# Stepwise redesign of a nanobody against a bacterial nuclear transport factor 2 family protein

Target sequence: MMTEGEKLIIELFEKIKKQQWDDIDKFIHPAFQSVHQDGSRNKEEEITTLKGLHMGEYYLSDFKMTQEQSLMVVTYTVRAQELIDGKHTLTKPSQRLSVFVKSRGRWRWLAHANFIPIEEVK

Starting nanobody, numbered sequentially along the chain: EVQLVESGGGLVQPGGSLRLSCAASGYISRILSTGWYRQAPGKGREFVAAINLFGKIRYADSVKGRFTISRDNSKNTVYLQMNSLRAEDTAVYYCAAGVRGPNEWAYWGQGTQVTVSS

Predicted complex (target, then binder):
Amino acid sequence: MMTEGEKLIIELFEKIKKQQWDDIDKFIHPAFQSVHQDGSRNKEEEITTLKGLHMGEYYLSDFKMTQEQSLMVVTYTVRAQELIDGKHTLTKPSQRLSVFVKSRGRWRWLAHANFIPIEEVK
Amino acid sequence: EVQLVESGGGLVQPGGSLRLSCAASGYISRILSTGWYRQAPGKGREFVAAINLFGKIRYADSVKGRFTISRDNSKNTVYLQMNSLRAEDTAVYYCAAGVRGPNEWAYWGQGTQVTVSS
């Protein structure tokens, strides 16, 4: 039985895979922020990088969810296919943290962090 | 595939200046960051500077105020202007490109030698 946090993450990844950018814009909170190894991003910057992914199939695991009132924190592991030079390449597993906030009956993606696996140190 | 080609290395006197170039080609739409690392003999590879897709810039503390990173999007080229060079800046300088995801610096150039000696 899928938790609500799992459903939100799957909804996000389906929108990215299907390139549903109007739906993604509504799904992301105006004050969105994320942290990546190259720095932080706001909503517009995150959407720009998502558009460049050309993501194919994705595989999610290790879901953990904590909900406090109108906030939901979800951690998970993802691997995804990216289209590079006409060829799908499966990424290495990476851990993610996402925060959603519920306002007026709707969950919106509020924050996100990328983590590298401990075994992937370079 | 992404290819990175460095140029602009050479021999320079202490206090001098040098500009390195990193030209990117191939599937460059995946590049989120371009940066410079350096490696002196017998040492590990050290971060120098980086600029990302959105213009955010980072410098190592050892080069702040002396080095300037910049980007010309029309040429897909990133520059490292190195001023007030010191002997400890002597190294092979590598251009690197980072992509989205947990694995940074997926692509590397061949390196260009910078030698600062009196």

All structures and binding outcomes described here are computer predictions, not measurements.

## CDR3 position 102 and CDR2 position 54

In step 1, Pro102Ser in the binder's CDR3 was predicted to be neutral. Neither the starting design nor the variant could be placed reliably on the target, so there were no contacts to compare. The starting design remained the running best.

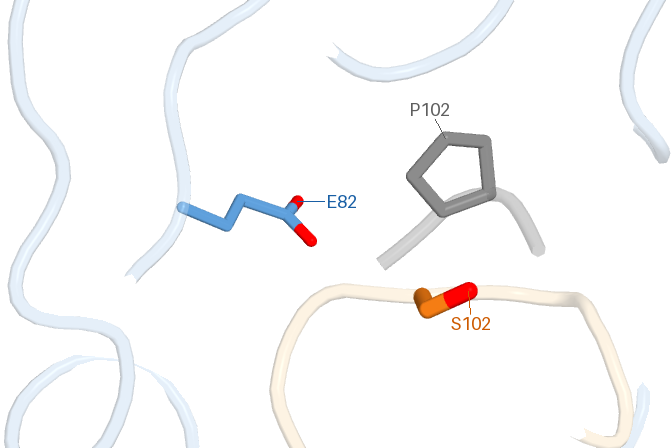
Pro102Ser near target Glu82, with the old binder laid onto the new pose and the old side chain in gray, the new one in orange and target residues in blue. Only one of the repeated predictions is pictured each time, with dashes for its possible hydrogen bonds; the text goes by what most predictions agree on, which may be fewer bonds.

Step 2 introduced Phe54Lys in CDR2, and the predicted effect was negative. A flexible, positively charged side chain took the place of an aromatic ring, but with the binding mode uncertain both before and after, no particular contact could be blamed. Phe54 was retained.

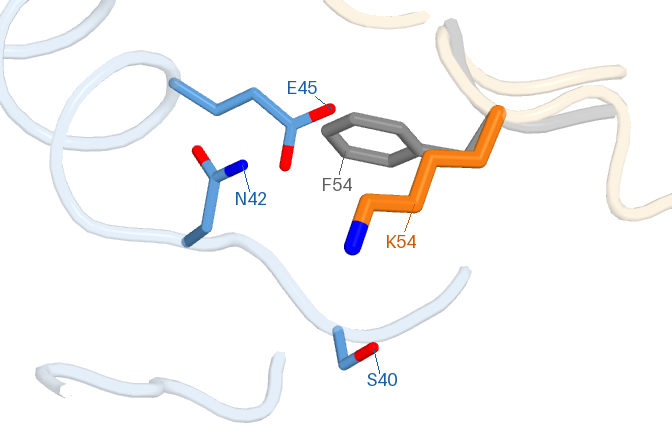
Phe54Lys with target Ser40, Asn42 and Glu45, the old binder laid onto the new pose.

Phe54Leu, in step 3, was predicted to be deleterious. Leucine preserved the hydrophobic character of the position, which suggested that the size or flat shape of the ring mattered too. The modelled placement was still too uncertain to confirm this, and the replacement was dropped.

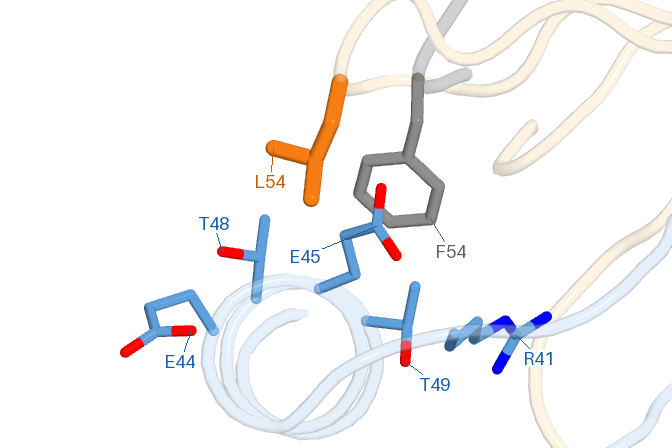
Phe54Leu with target Arg41, Glu44, Glu45, Thr48 and Thr49.

## The base and middle of CDR3

Step 4 made Ala106Tyr, which was predicted to be beneficial. The alanine design had lacked a dependable binding mode, whereas the variant settled with Tyr106 against target Ile84. A broad aromatic ring can cover an exposed aliphatic side chain that a methyl group cannot reach, and this may have helped position the loop. The variant became the running best.

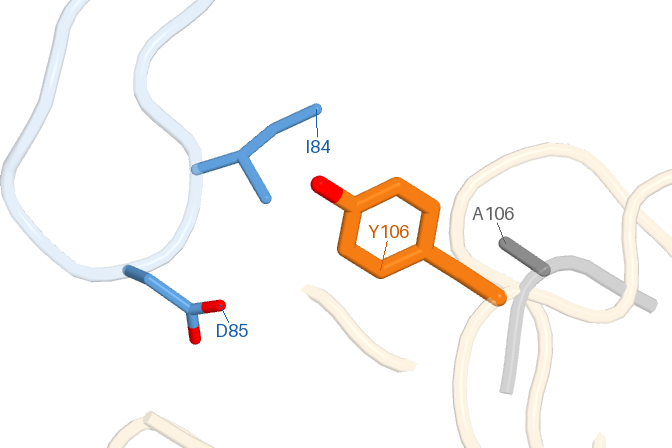
Ala106Tyr with target Ile84 and Asp85.

For Gly98Leu in step 5, the predicted effect was negligible. Gly98 had made no consistent contact, while Leu98 lay against target Gln37 and Asp38, and the binder shifted on the target. Binder Ser33, Arg100 and Pro102 gained contact with target Asp38, Gly52 and Ala80, respectively.

At the same time, hydrogen bonds were lost from the binder's Glu1 backbone to target Asp85, from binder Arg30 to the target's Gly52 backbone, and from binder Asn52 to target Asp38. The gains and losses apparently cancelled, and the running best kept its glycine.

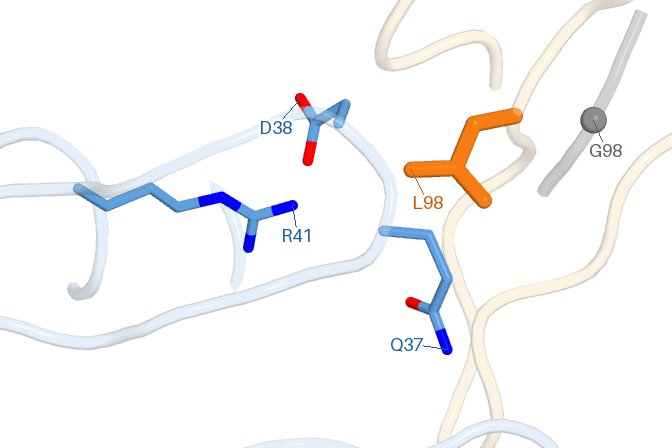
Gly98Leu with target Gln37, Asp38 and Arg41.

Asn103His, in step 6, was predicted to be neutral. Asn103 had rested against target Gln37, and the histidine kept that contact while also reaching target Ile116. The extra contact brought no evident advantage, so the replacement was not carried forward.

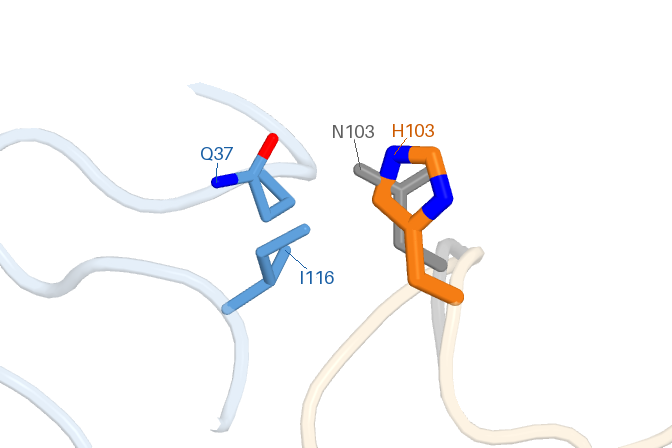
Asn103His with target Gln37 and Ile116.

## Positions across the three loops

Step 7 combined Arg30Tyr in CDR1, Phe54Tyr in CDR2 and Pro102Tyr in CDR3, and was predicted to be strongly deleterious. In the running best, binder Arg30 formed a salt bridge with target Glu82 and hydrogen bonds to the backbone of target Gly52 and Leu83. Binder Phe54 lay across target Arg41, Glu45, Thr48 and Thr49, and binder Pro102 touched target Gln37 and Asp38.

The variant could no longer be placed with confidence and was discarded. Tyrosine cannot reproduce arginine's charge pairing, but this step alone could not apportion the loss among the replacements.

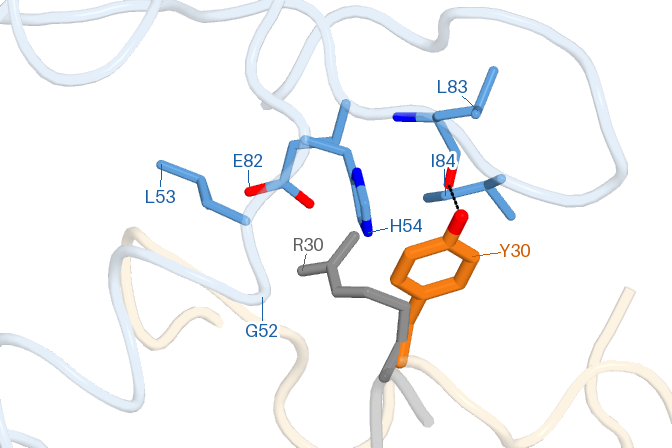
Arg30Tyr with target Gly52, Leu53, His54, Glu82, Leu83 and Ile84.

Step 8 tested Phe54Tyr alone, and the predicted effect was strongly negative. The phenyl ring had covered target Arg41 and the helical face formed by Glu45, Thr48 and Thr49, but adding a hydroxyl left no well-defined complex. The patch may have offered the hydroxyl neither room nor a hydrogen-bonding partner. This replacement was enough by itself to cause a loss like that in step 7, leaving the effects of the other two tyrosines unknown. Phe54 stayed.

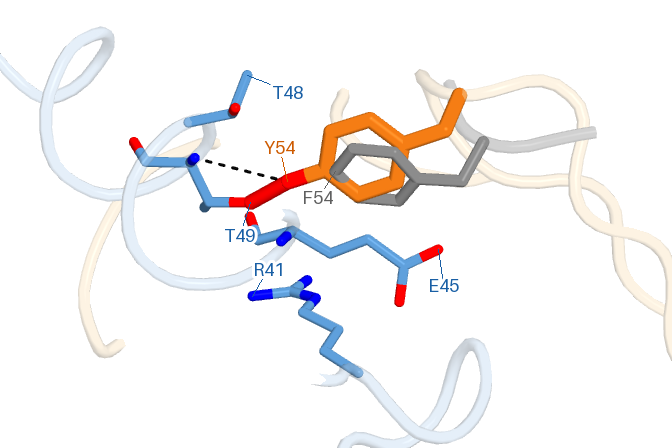
Phe54Tyr with target Arg41, Glu45, Thr48 and Thr49.

## CDR3 positions 107, 102 and 100

Tyr107Asn, in step 9, was predicted to be deleterious. Binder Tyr107 had both leaned against target Asp85 and hydrogen-bonded to it, and with asparagine the binding mode became uncertain. Asparagine can also donate a hydrogen bond, but it probably lacked the reach and surface of the ring. The tyrosine was retained.

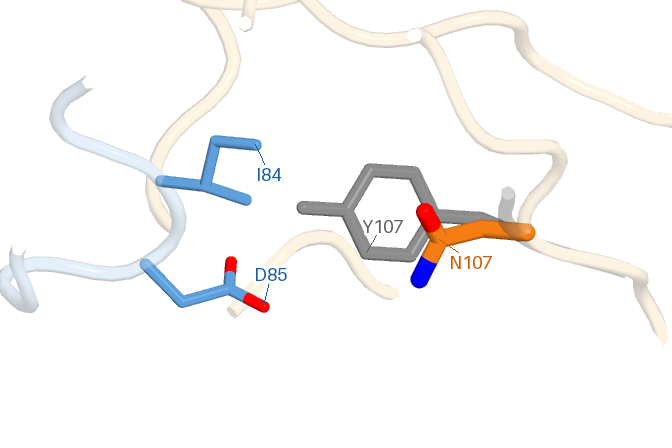
Tyr107Asn with target Ile84 and Asp85, the variant laid onto the earlier design's pose.

In step 10, Pro102Val was predicted to be strongly beneficial. The proline had contacted target Gln37 and Asp38, whereas the valine only grazed target Ile84 and Thr91. Elsewhere, binder Leu32 gained contact with target Asp38, and binder Arg100 met target Thr49 and hydrogen-bonded to the backbone of target Thr48.

The valine's own light contacts did not explain so large a gain. Removing proline frees the backbone and restores an amide hydrogen, which may have let the loop rearrange. Serine would have done the same yet was neutral in the starting design, so valine's branched, hydrophobic side chain or the presence of Tyr106 may also have mattered. The variant became the running best.

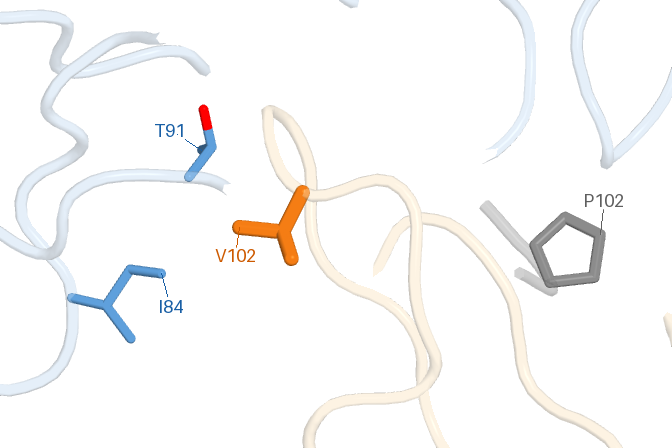
Pro102Val with target Ile84 and Thr91, the old binder laid onto the new pose.

The predicted effect of Arg100Leu, in step 11, was positive. Leucine gave up the arginine's hydrogen bond to the backbone of target Thr48 but kept the contacts with target Thr49 and Gly52. This uncharged stretch of helix plausibly suited a compact hydrophobic side chain, which avoids the cost of partly burying a charge. Leu100 was carried forward.

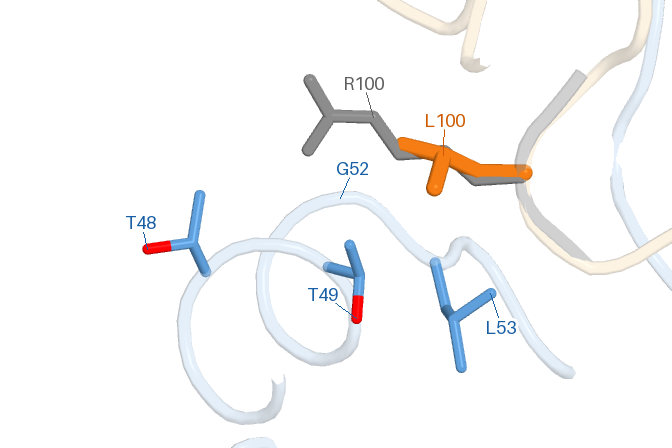
Arg100Leu with target Thr48, Thr49, Gly52 and Leu53.

## Binder residues around target Gln37 and Asp38

Step 12 brought together Leu53Ile in CDR2 with Gly98Leu and Trp105Thr in CDR3, and the combination was predicted to be beneficial. Binder Leu53 had brushed target Thr48 and Thr49, and the isoleucine brushed only Thr49. Leu98 again lay against target Gln37 and Asp38, where glycine had offered nothing steady. Neither residue at binder position 105 engaged the target consistently.

Binder Tyr27, Ser33 and Leu100 gained contact with target Ile84, Asp38 and Leu53, respectively. Binder Glu1 and Leu32 lost their packing with target Asp85 and Asp38, and binder Arg30 lost its hydrogen bond to the target's Leu83 backbone. Leu98 made the most visible new contacts, but it had been neutral alone in an earlier background, so no single replacement could be credited. All three entered the running best.

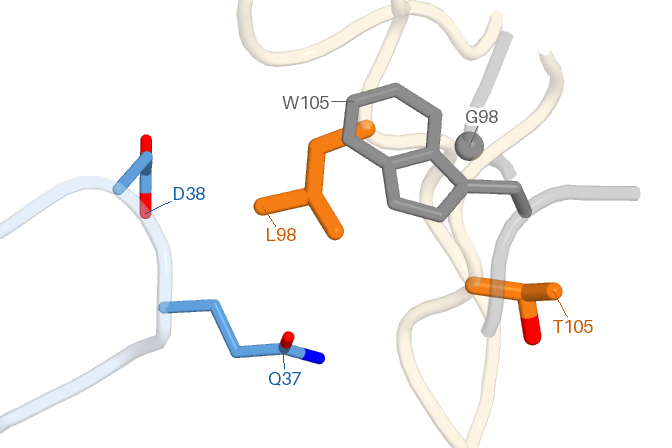
Gly98Leu and Trp105Thr with target Gln37 and Asp38.

Ser33Phe in CDR1, Phe54Asp in CDR2 and Tyr106Asn in CDR3 made up step 13, whose predicted effect was strongly negative. Phe33 touched target Asp38 as the serine had. Binder Tyr106, which by then rested on target Gln37, gave way to an asparagine that hydrogen-bonded to the same residue.

Asp54 kept none of the phenyl ring's contacts, and the hydrogen bonds from binder Arg30 to the target's Gly52 backbone and from binder Asn52 to target Asp38 disappeared. A short, acidic side chain near target Glu45 was a likely contributor, although it was not tested alone. The set was discarded.

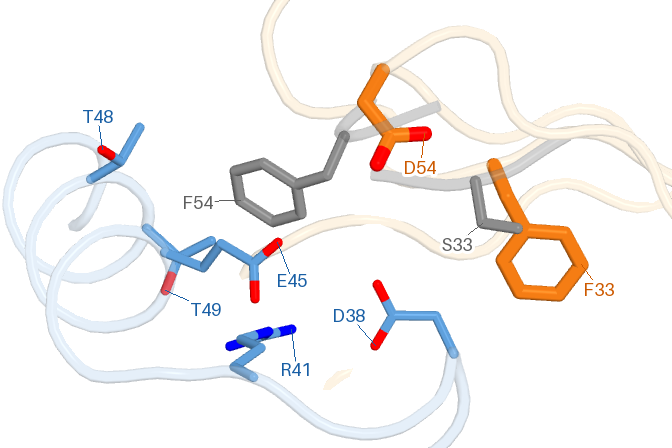
Phe54Asp and Ser33Phe with target Asp38, Arg41, Glu45, Thr48 and Thr49.

## CDR2 and the neighboring CDR1

In step 14, Phe54Glu was predicted to be deleterious. Of the patch that the ring had covered, glutamate touched only target Glu45, a residue of like charge. Binder Tyr27 and Ser33 gained hydrogen bonds to target Asp85 and Asp38, but Tyr27 left target Ile84 and binder Asn52 lost its bond to Asp38. The new polar contacts apparently did not make up for the lost packing, and the running best was unchanged.

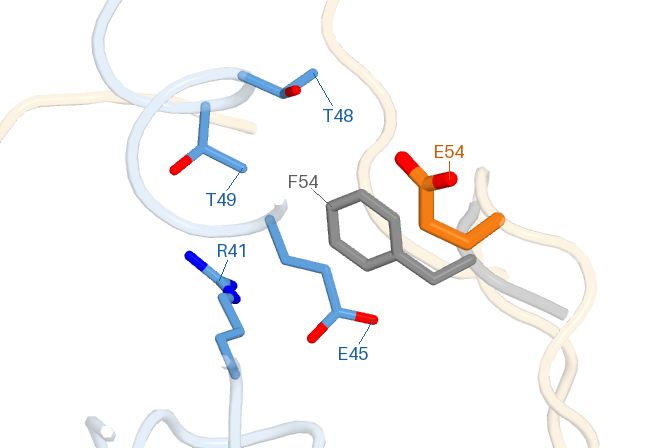
Phe54Glu with target Arg41, Glu45, Thr48 and Thr49.

Step 15 tried Phe54Ile, with a negative predicted effect. Isoleucine reached target Glu45 and Thr48 but not Arg41 or Thr49. Binder Asn52 switched its hydrogen bond from target Asp38 to Glu45, binder Ser33 bonded to Asp38, and binder Ile53 met target Thr48. Even the easing of a like-charge approach between binder Glu104 and target Asp38 did not compensate. As with leucine, an aliphatic side chain seemed a poor substitute for the flat ring, and Phe54 was kept.

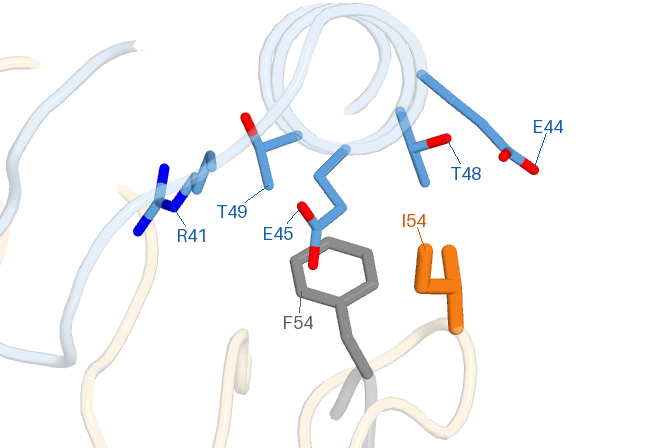
Phe54Ile with target Arg41, Glu44, Glu45, Thr48 and Thr49.

Ile28Thr in CDR1, the replacement in step 16, was predicted to be neutral. Neither side chain made lasting contact with the target, consistent with a position outside the interface. Binder Asn52 lost its hydrogen bond to target Asp38 and binder Phe54 its contact with target Arg41, at no apparent cost. The running best kept Ile28.

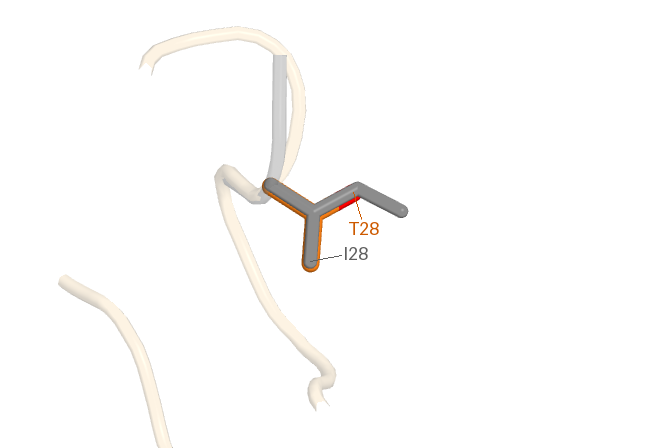
Ile28Thr, with no target residue close enough to be drawn.

Step 17 combined Leu32Ala in CDR1 with Ile53Trp and Phe54Ile in CDR2, and was predicted to be deleterious. Binder Leu32 had lightly touched target Asp38, Arg41 and Thr49, and the alanine no longer reached Thr49. Binder Trp53 spread over target Arg41, Glu45 and Thr49, much of the area that Phe54 had occupied, while Ile54 contacted only Glu45.

New hydrogen bonds linked binder Ser33 to target Asp38, and binder Arg58 and Tyr106 to the backbone of target Asp38 and Gln37, respectively. However, binder Asn52 lost its bond to Asp38, and binder Leu100 came away from target Gly52 and Leu53. Phe54Ile had been unfavorable alone, and the accompanying replacements did not rescue it. The variant was set aside.

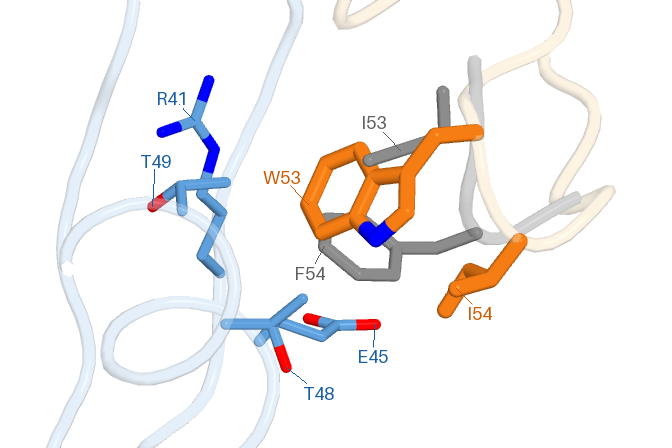
Phe54Ile and Ile53Trp with target Arg41, Glu45, Thr48 and Thr49.

## The complex and its binding surface

The best design overall came from step 12 and carried Leu53Ile, Gly98Leu, Arg100Leu, Pro102Val, Trp105Thr and Ala106Tyr. It was predicted to bind far better than the starting nanobody, with a confidently modelled interface.

Final sequence: EVQLVESGGGLVQPGGSLRLSCAASGYISRILSTGWYRQAPGKGREFVAAINIFGKIRYADSVKGRFTISRDNSKNTVYLQMNSLRAEDTAVYYCAALVLGVNETYYWGQGTQVTVSS

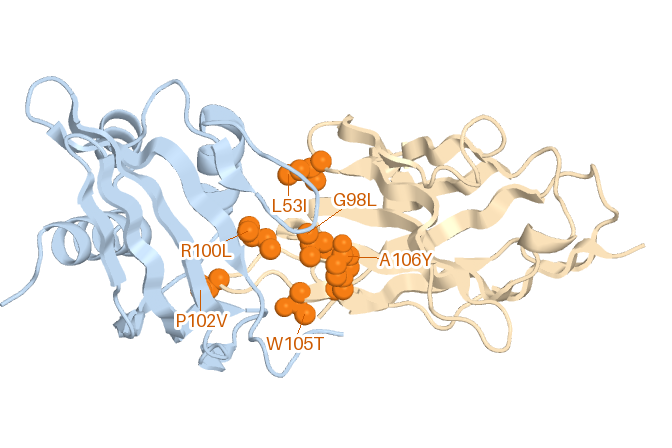
The whole final complex, with the target in pale blue, the binder in pale orange and the side chains that differ from the start as orange spheres.

In the final model, binder Val102 was more deeply engaged than when first introduced. It nestled among target Met55, Ala80, Glu82 and Thr91, and its backbone hydrogen-bonded to target Glu82 and Arg96. Binder Asn103 bonded to target Ser94, Arg96 and the Lys92 backbone. Binder Glu104 formed a salt bridge with target Arg41 and hydrogen bonds with target His36 and Gln37, although it remained close to the like-charged Asp38.

Against this target, the predictions favor phenylalanine at binder position 54, spanning target Arg41, Glu45, Thr48 and Thr49. They favor compact hydrophobic side chains in CDR3, with leucine at 100 against target Thr49, Gly52 and Leu53, and valine at 102 against the target's strands. Tyrosine is preferred to alanine at 106, where it ended beside target Gln37, and to asparagine at 107.

Supporting contacts come from binder Leu98, Ser33 and Asn52 around target Asp38, from binder Arg30 at the target's Gly52 backbone, and from binder Tyr27 and Glu1 at the target's Ile84–Asp85 segment, though their individual worth was not established. The predictions argue against proline at 102, arginine at 100 and, most consistently, any charged, aliphatic or hydroxyl-bearing substitute for Phe54, even when new hydrogen bonds appear nearby.